Engineer: The target is a conjectural molybdenum-pterin-binding protein from Aquificota: MKKNEIKYKVWLEKDGEIIIGLGRDELLRKVQETGSIKKAAESIGISYKKALEYIKAMEKRTGKKLVETKRGGKERGGSSLTEEALILLNRFEKIKKDFDSLVRKLESNG

The starting nanobody, numbered sequentially along its chain, is: ELQLVESGGGLVQAGGSLTVSCAASGFEIEFHAVGWSRQAPGKERELVAGIVNPRFILYADTVKGRFTISRDNAKNTLYLQMNSLKPEDTAMYYCARIVGVVGNKVRFAYWGQGTQVTVSG

Co-folded model of the target and the binder:
């Protein structure tokens, strides 16, 4: 017998502005995986320009650099996440994990 | 202030198992990317395993299926369970914070002093 599934969305705000969640966490995770903002944008179905806007906004709202691009005249590597981005992702993933646990509990109780 | 202290190294026979530990102080291990590297005599340090975040755990190809990285947030401690050990696993094992990630490559900082693992054949 099929049961209803609980779905949710979660994101973090500061002063009414989105910091992370609603796709921004997935964007950072794809930058981490691919080493490329362009490839990360493609994998989540947004333009490169939109991906840059998301990253810039997160950096403004946190006051922290989140994505580094290698320099040496020309780009010789890809993009990488800073330690501050890794911390932000770790904190957000913990929040998502706790919500997932609650959903499983609520679904088992009916 | 920030400190990472490895322990649990030793001599083990090939095919055996060993767990090494890394006690962290000065930061919360739950919210930082952390991992293990190793350095065999005459070789460069190499990644062994890393917990970048709950959804991204890395293993070097040479240890996949044999080693398991984990952490205990209440004890602020990182672990590496090593099974099916080979003489090639002989190395000094270091834990450190991961302070940058690009693809499957990681940059480590805030190194511990290491713990020696020796696998005899």
């Amino acid at each position: 017998m099929k049961k209803n599934e609980i779905k949710y969305k979660v994101w973090l705000e500061k002063d009414g502005e989105i910091i992370i969640g609603l796709g921004r966490d997935e964007l950072l995770r794809k930058v981490q995986e691919t080493g490329s903002i362009k490839k990360a944008a493609e994998s989540i179905g947004i333009s490169y320009k939109k991906a840059l806007e998301y990253i810039k906004a997160m950096e403004k709202r946190t006051g922290k650099k989140l994505v580094e691009t290698k320099r040496g005249g020309k780009e010789r590597g890809g993009s990488s996440l800073t330690e501050e981005a890794l911390i932000l992702l770790n904190r957000f993933e913990k929040i998502k994990k706790d919500f997932d646990s609650l959903v499983r509990k609520l679904e088992s109780n009916g | 202030e920030l400190q990472l202290v490895e322990s649990g190294g030793g001599l083990v026979q090939a095919g055996g198992s060993l767990t090494v530990s890394c006690a962290a102080s000065g930061f919360e291990i739950e919210f930082h990317a952390v991992g293990w590297s190793r350095q065999a005599p005459g070789k460069e340090r190499e990644l062994v395993a890393g917990i970048v975040n709950p959804r991204f755990i890395l293993y070097a190809d040479t240890v996949k299926g044999r080693f398991t990285i984990s952490r205990d947030n209440a004890k602020n401690t990182l672990y590496l369970q090593m099974n099916s050990l080979k003489p090639e696993d002989t190395a000094m094992y270091y834990c450190a914070r991961i302070v940058g990630v690009v693809g499957n490559k990681v940059r480590f900082a805030y190194w511990g002093q290491g713990t020696q693992v020796t696998v005899s054949g």

Every structure and binding outcome here is computed rather than measured.

Is the binder's F56K variant an improvement or a regression over the start?

Analyst: A predicted regression. F56 in CDR2 rests against target Q32, and with lysine no reliable complex emerges. A flexible, charged chain probably replaces the ring's flat surface poorly.

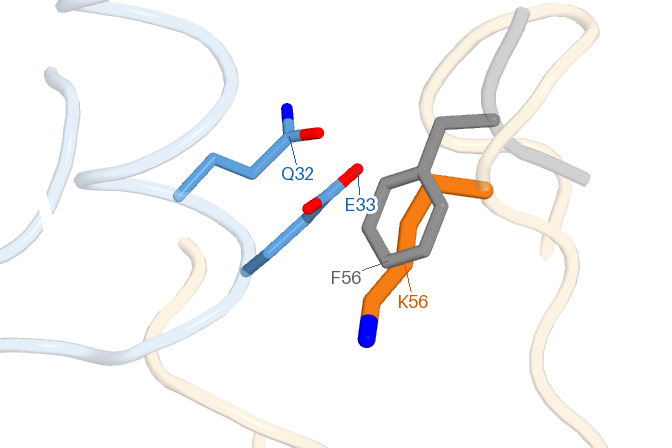
F56K beside target Q32 and E33, with the old side chain gray, the new one orange and target residues blue. Throughout, dashed lines are the polar contacts of just the one model drawn; the text goes by what most predictions agree on, which may be fewer bonds.

Engineer: What's the likely effect of H32E?

Analyst: Likely a large loss in binding. The CDR1 histidine touches target I87, while the variant has no dependable placement. Glutamate may be unwelcome near that hydrophobic residue and the target's acidic E83.

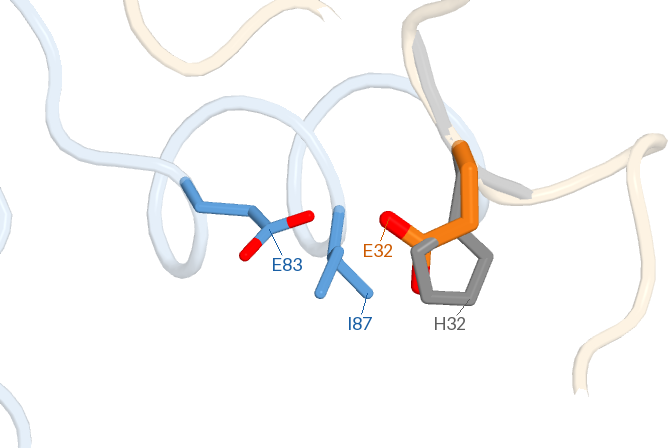
H32E overlaid on the earlier pose, with target E83 and I87.

Engineer: Is binding preserved with R97A?

Analyst: No, it's predicted to fall sharply. R97 in CDR3 forms a salt bridge with target E83. Alanine cannot, which may explain why the variant finds no settled pose.

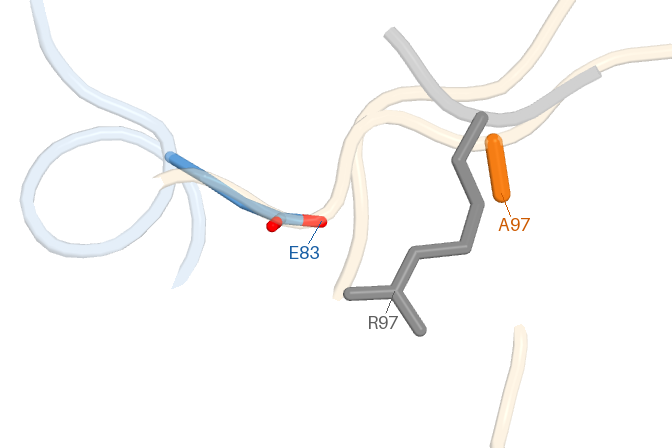
R97A overlaid on the earlier pose, with target E83.

Engineer: How would you describe the impact of F56S?

Analyst: Negative, most likely, and the modelled complex is uncertain. Small serine, like long lysine, falls short of phenylalanine, suggesting that the ring matters against target Q32.

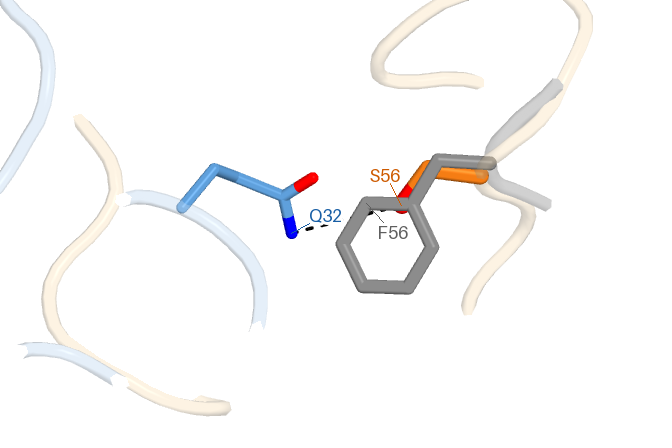
F56S beside target Q32.

Engineer: Will V99K let the binder engage more strongly?

Analyst: No, about as strongly in the prediction. This CDR3 position loses its packing against target E83 but keeps their backbone-to-backbone hydrogen bond, which needs no particular side chain. Binder R55 also stops leaning on target R29. Valine stays.

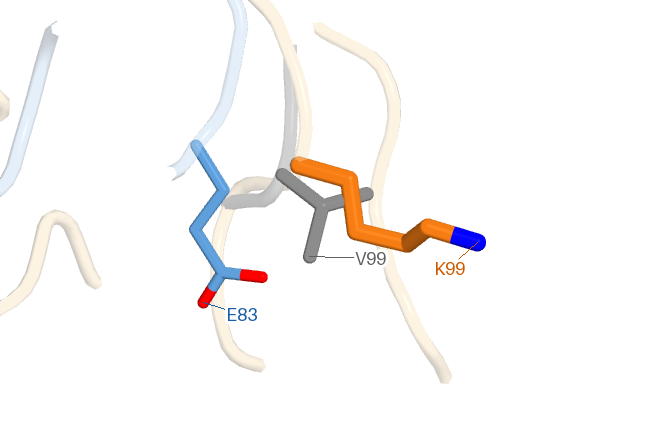
V99K beside target E83.

Engineer: Is P54G harmful or helpful?

Analyst: Very harmful, according to the prediction. P54 in CDR2 lies against target E93, and the glycine variant cannot be placed reliably. Glycine removes contact surface and may loosen the loop.

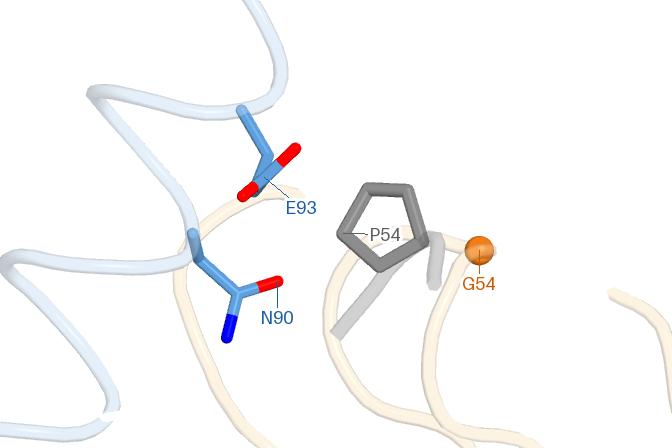
P54G overlaid on the earlier pose, with target N90 and E93.

Engineer: Is F31Y/V52N an improvement or a regression?

Analyst: A large predicted regression, with no trustworthy pose. F31 in CDR1 nestles against target R91 and K94, and the backbone of V52 in CDR2 hydrogen-bonds to target N90. Both substitutions add polarity, but this step cannot separate their effects.

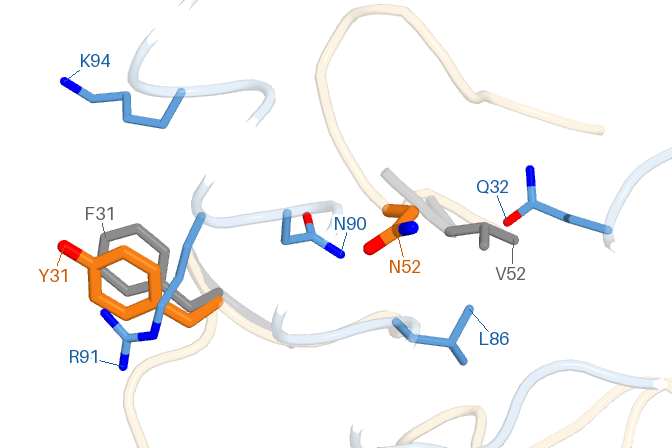
F31Y/V52N overlaid on the earlier pose, with target L86, N90, R91 and K94.

Engineer: What's the likely effect of R55F?

Analyst: Likely no real change. This CDR2 arginine forms salt bridges with target E26 and E93 but sits near the target's positive R29 and K96. Phenylalanine instead packs against target E93 and K97, while binder V101 loses its backbone bond to target L81. New packing and less repulsion may offset the losses. The start remains the best design so far.

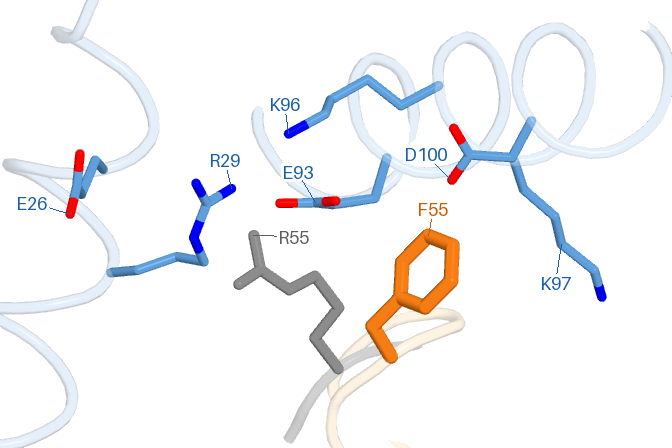
R55F among target E26, R29, E93, K96 and K97.

Engineer: Is binding preserved with P54Y/G100Q?

Analyst: Preserved and improved, as modelled. Y54 keeps proline's contact with target E93 and reaches K94 and K97 on the same helix. In CDR3, G100 only grazes target L81 and L86, whereas Q100 hydrogen-bonds to target E68 and S80. Binder V101 loses its backbone bond to target L81. Either substitution could supply the gain, and both carry forward.

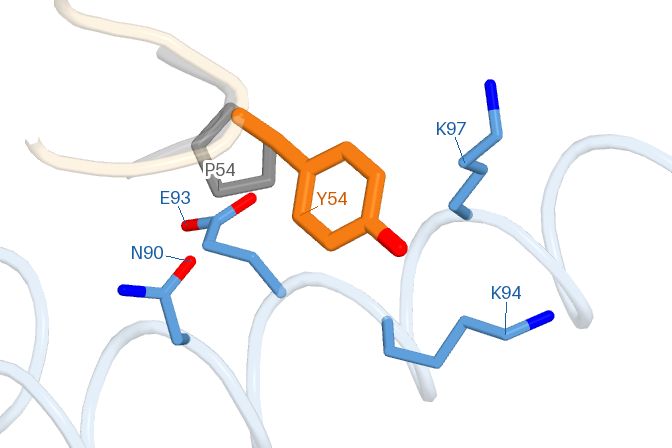
P54Y beside target N90, E93, K94 and K97.

Engineer: What impact does I98L/G103P have on that design?

Analyst: Negative, most likely. In CDR3, either residue at 98 makes only glancing contact. Proline at 103 touches target E33, T34 and G35 but loses glycine's backbone bond to target Q32, plausibly because it has no amide hydrogen. Binder V99's backbone bond to target E83 goes too. Neither substitution can be blamed alone.

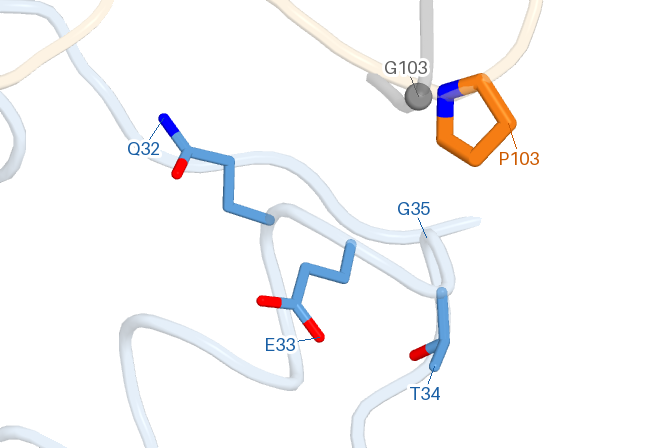
G103P beside target Q32, E33, T34 and G35.

Engineer: Will V99E/V101K make the binder engage more strongly?

Analyst: No, far less strongly by prediction, with no clear docking arrangement. V99 contacts target E83, and V101, also in CDR3, contacts target Q32 and L86. An acid beside E83 could be responsible, as could a charge against hydrophobic L86.

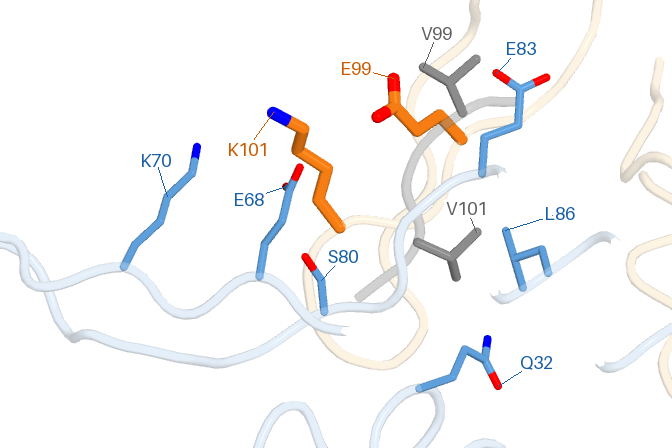
V99E/V101K with target Q32, E68, K70, S80, E83 and L86.

Engineer: Is I98E harmful or helpful?

Analyst: Very harmful, the prediction suggests, leaving the pose unresolved. I98 only brushes target E83 and L86, so lost contacts don't explain it. The new charge might repel E83 or disturb CDR3.

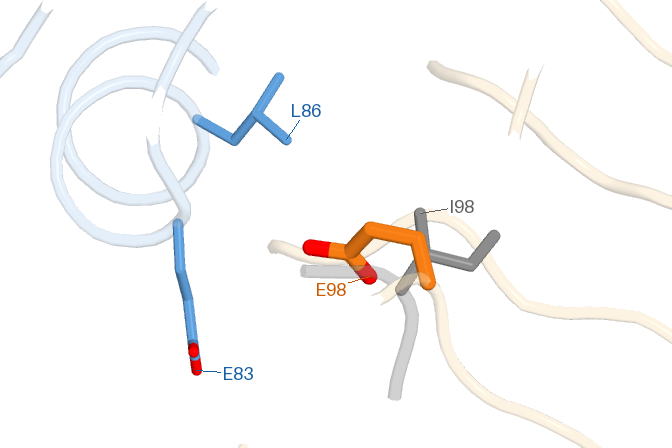
I98E near target E83 and L86.

Engineer: Is E30Y/F56M an improvement or a regression over the best design so far?

Analyst: A large computed regression, without a convincing complex. E30 in CDR1 hardly reaches target N90 and K94, while F56 lies against target Q32. Losing that ring fits the earlier results at 56, but the tyrosine may contribute.

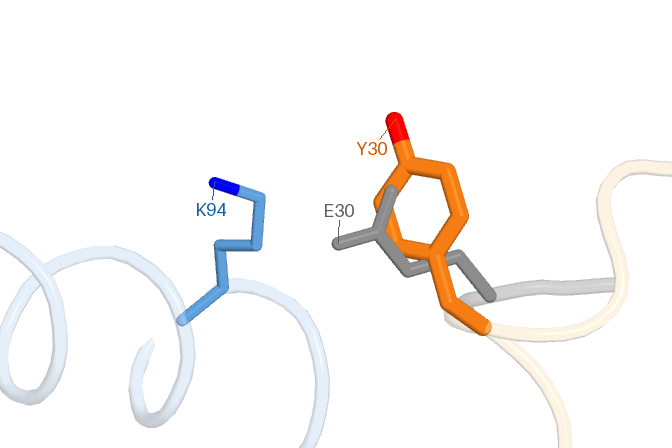
E30Y beside target K94.

Engineer: What's the likely effect of V99F/Q100I?

Analyst: Likely a large loss, and the binder's placement becomes uncertain. Isoleucine cannot reproduce Q100's side-chain hydrogen bonds to target E68 and S80, and phenylalanine may crowd the spot where V99 meets target E83. Their separate costs are unknown.

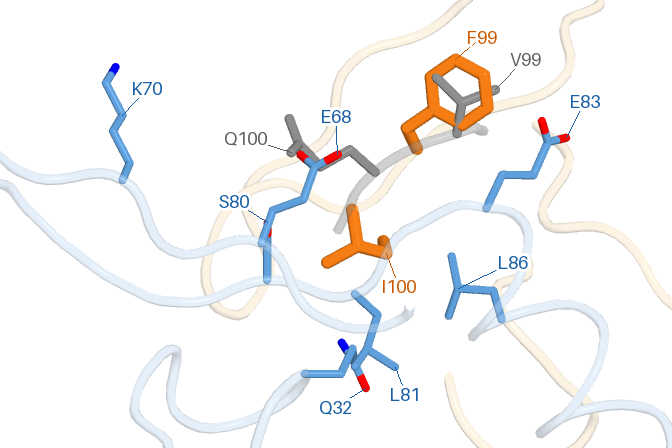
V99F/Q100I with target E68, S80, L81, E83 and L86.

Engineer: Is binding preserved with N53Y?

Analyst: Preserved and greatly improved, in the prediction. N53 in CDR2 rests against target N90. Tyrosine spans target R29, Q32, L86, L89 and E93 and hydrogen-bonds to Q32, apparently filling a partly hydrophobic groove between helices. Binder A33 and V52 also gain packing against target L86, and Y54's backbone bonds to target E93, though its packing against target K94 lapses. Y53 carries forward.

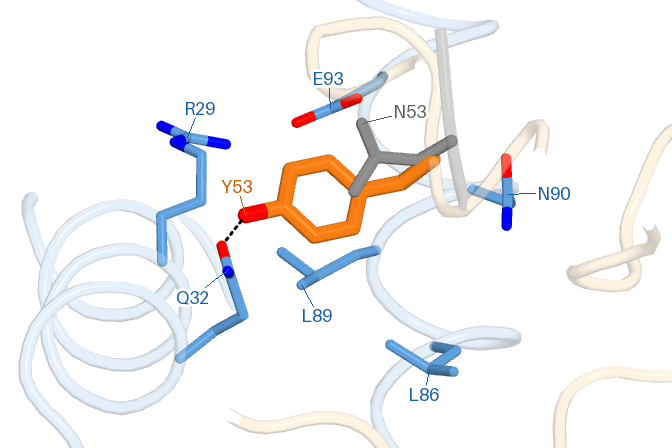
N53Y among target R29, Q32, L86, L89, N90 and E93.

Engineer: How would you describe the impact of Y53E?

Analyst: Strongly negative, most likely. Glutamate makes a salt bridge with target R29 but gives up tyrosine's broad packing and hydrogen bond, and binder Y54 loses its backbone bond to target E93. A charge pair seems a poor exchange for filling the groove, so tyrosine stays.

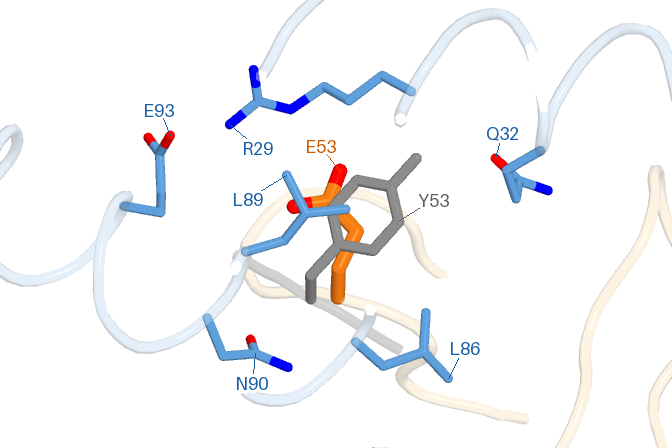
Y53E among target R29, Q32, L86, L89, N90 and E93.

Engineer: Will V102Q let the binder engage more strongly?

Analyst: Yes, more strongly, as modelled. V102 in CDR3 touches target S80. Glutamine keeps that contact, extends to target G35 and S79, and hydrogen-bonds to the backbone of target G77. Its longer reach and amide tip seem to suit this glycine-rich loop. It is kept.

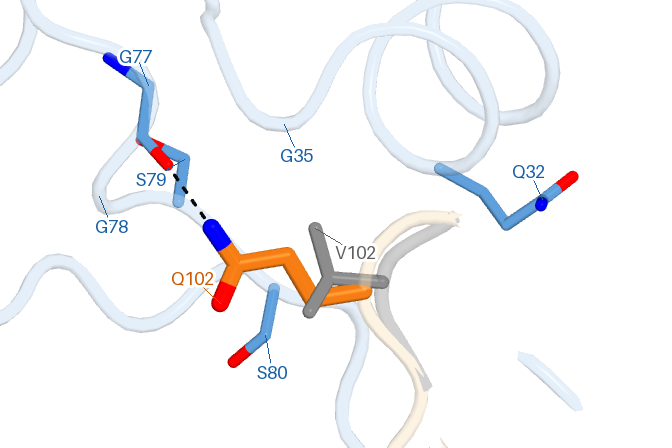
V102Q beside target G35, G77, G78, S79 and S80.

Engineer: Which design is best overall?

Analyst: The one carrying N53Y/P54Y/G100Q/V102Q, predicted to bind far better than the start and with a confidently modelled interface: ELQLVESGGGLVQAGGSLTVSCAASGFEIEFHAVGWSRQAPGKERELVAGIVYYRFILYADTVKGRFTISRDNAKNTLYLQMNSLKPEDTAMYYCARIVQVQGNKVRFAYWGQGTQVTVSG

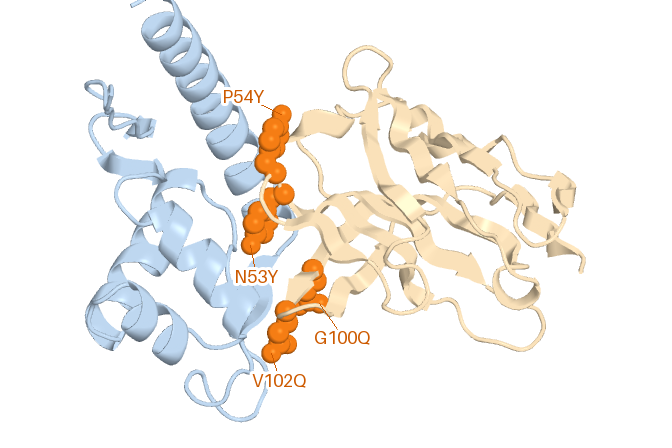
The whole final complex, with the target pale blue, the binder pale orange and side chains that differ from the start as orange spheres.

Engineer: What does this target want from a binder?

Analyst: The predictions favor aromatic CDR2 side chains against the target's helices. The clearest case is Y53, whose ring meets target L86 and L89 and which also hydrogen-bonds to target Q32. F56 covers that same Q32, and Y54 lies along target E93, K94 and K97.

In CDR3, they favor R97 paired with target E83, hydrophobic V101, and glutamines at 100 and 102 reaching polar groups on the target's strands and loop, although Q100 and Y54 are supported only as a pair. The binder's backbone at 99, 101 and 103 bonds to target E83, L81 and Q32 in the final complex. In CDR1, F31 and H32 add packing along the target helix running from I87 to K94.

Lysine at binder position 99 and phenylalanine at 55 appear tolerated without benefit. The predictions disfavor glutamate at binder positions 32, 53 and 98, glycine at 54, and losing the arginine at 97 or the ring at 56. Lysine at 101 and proline at 103 are also suspect, though each appears only alongside another substitution.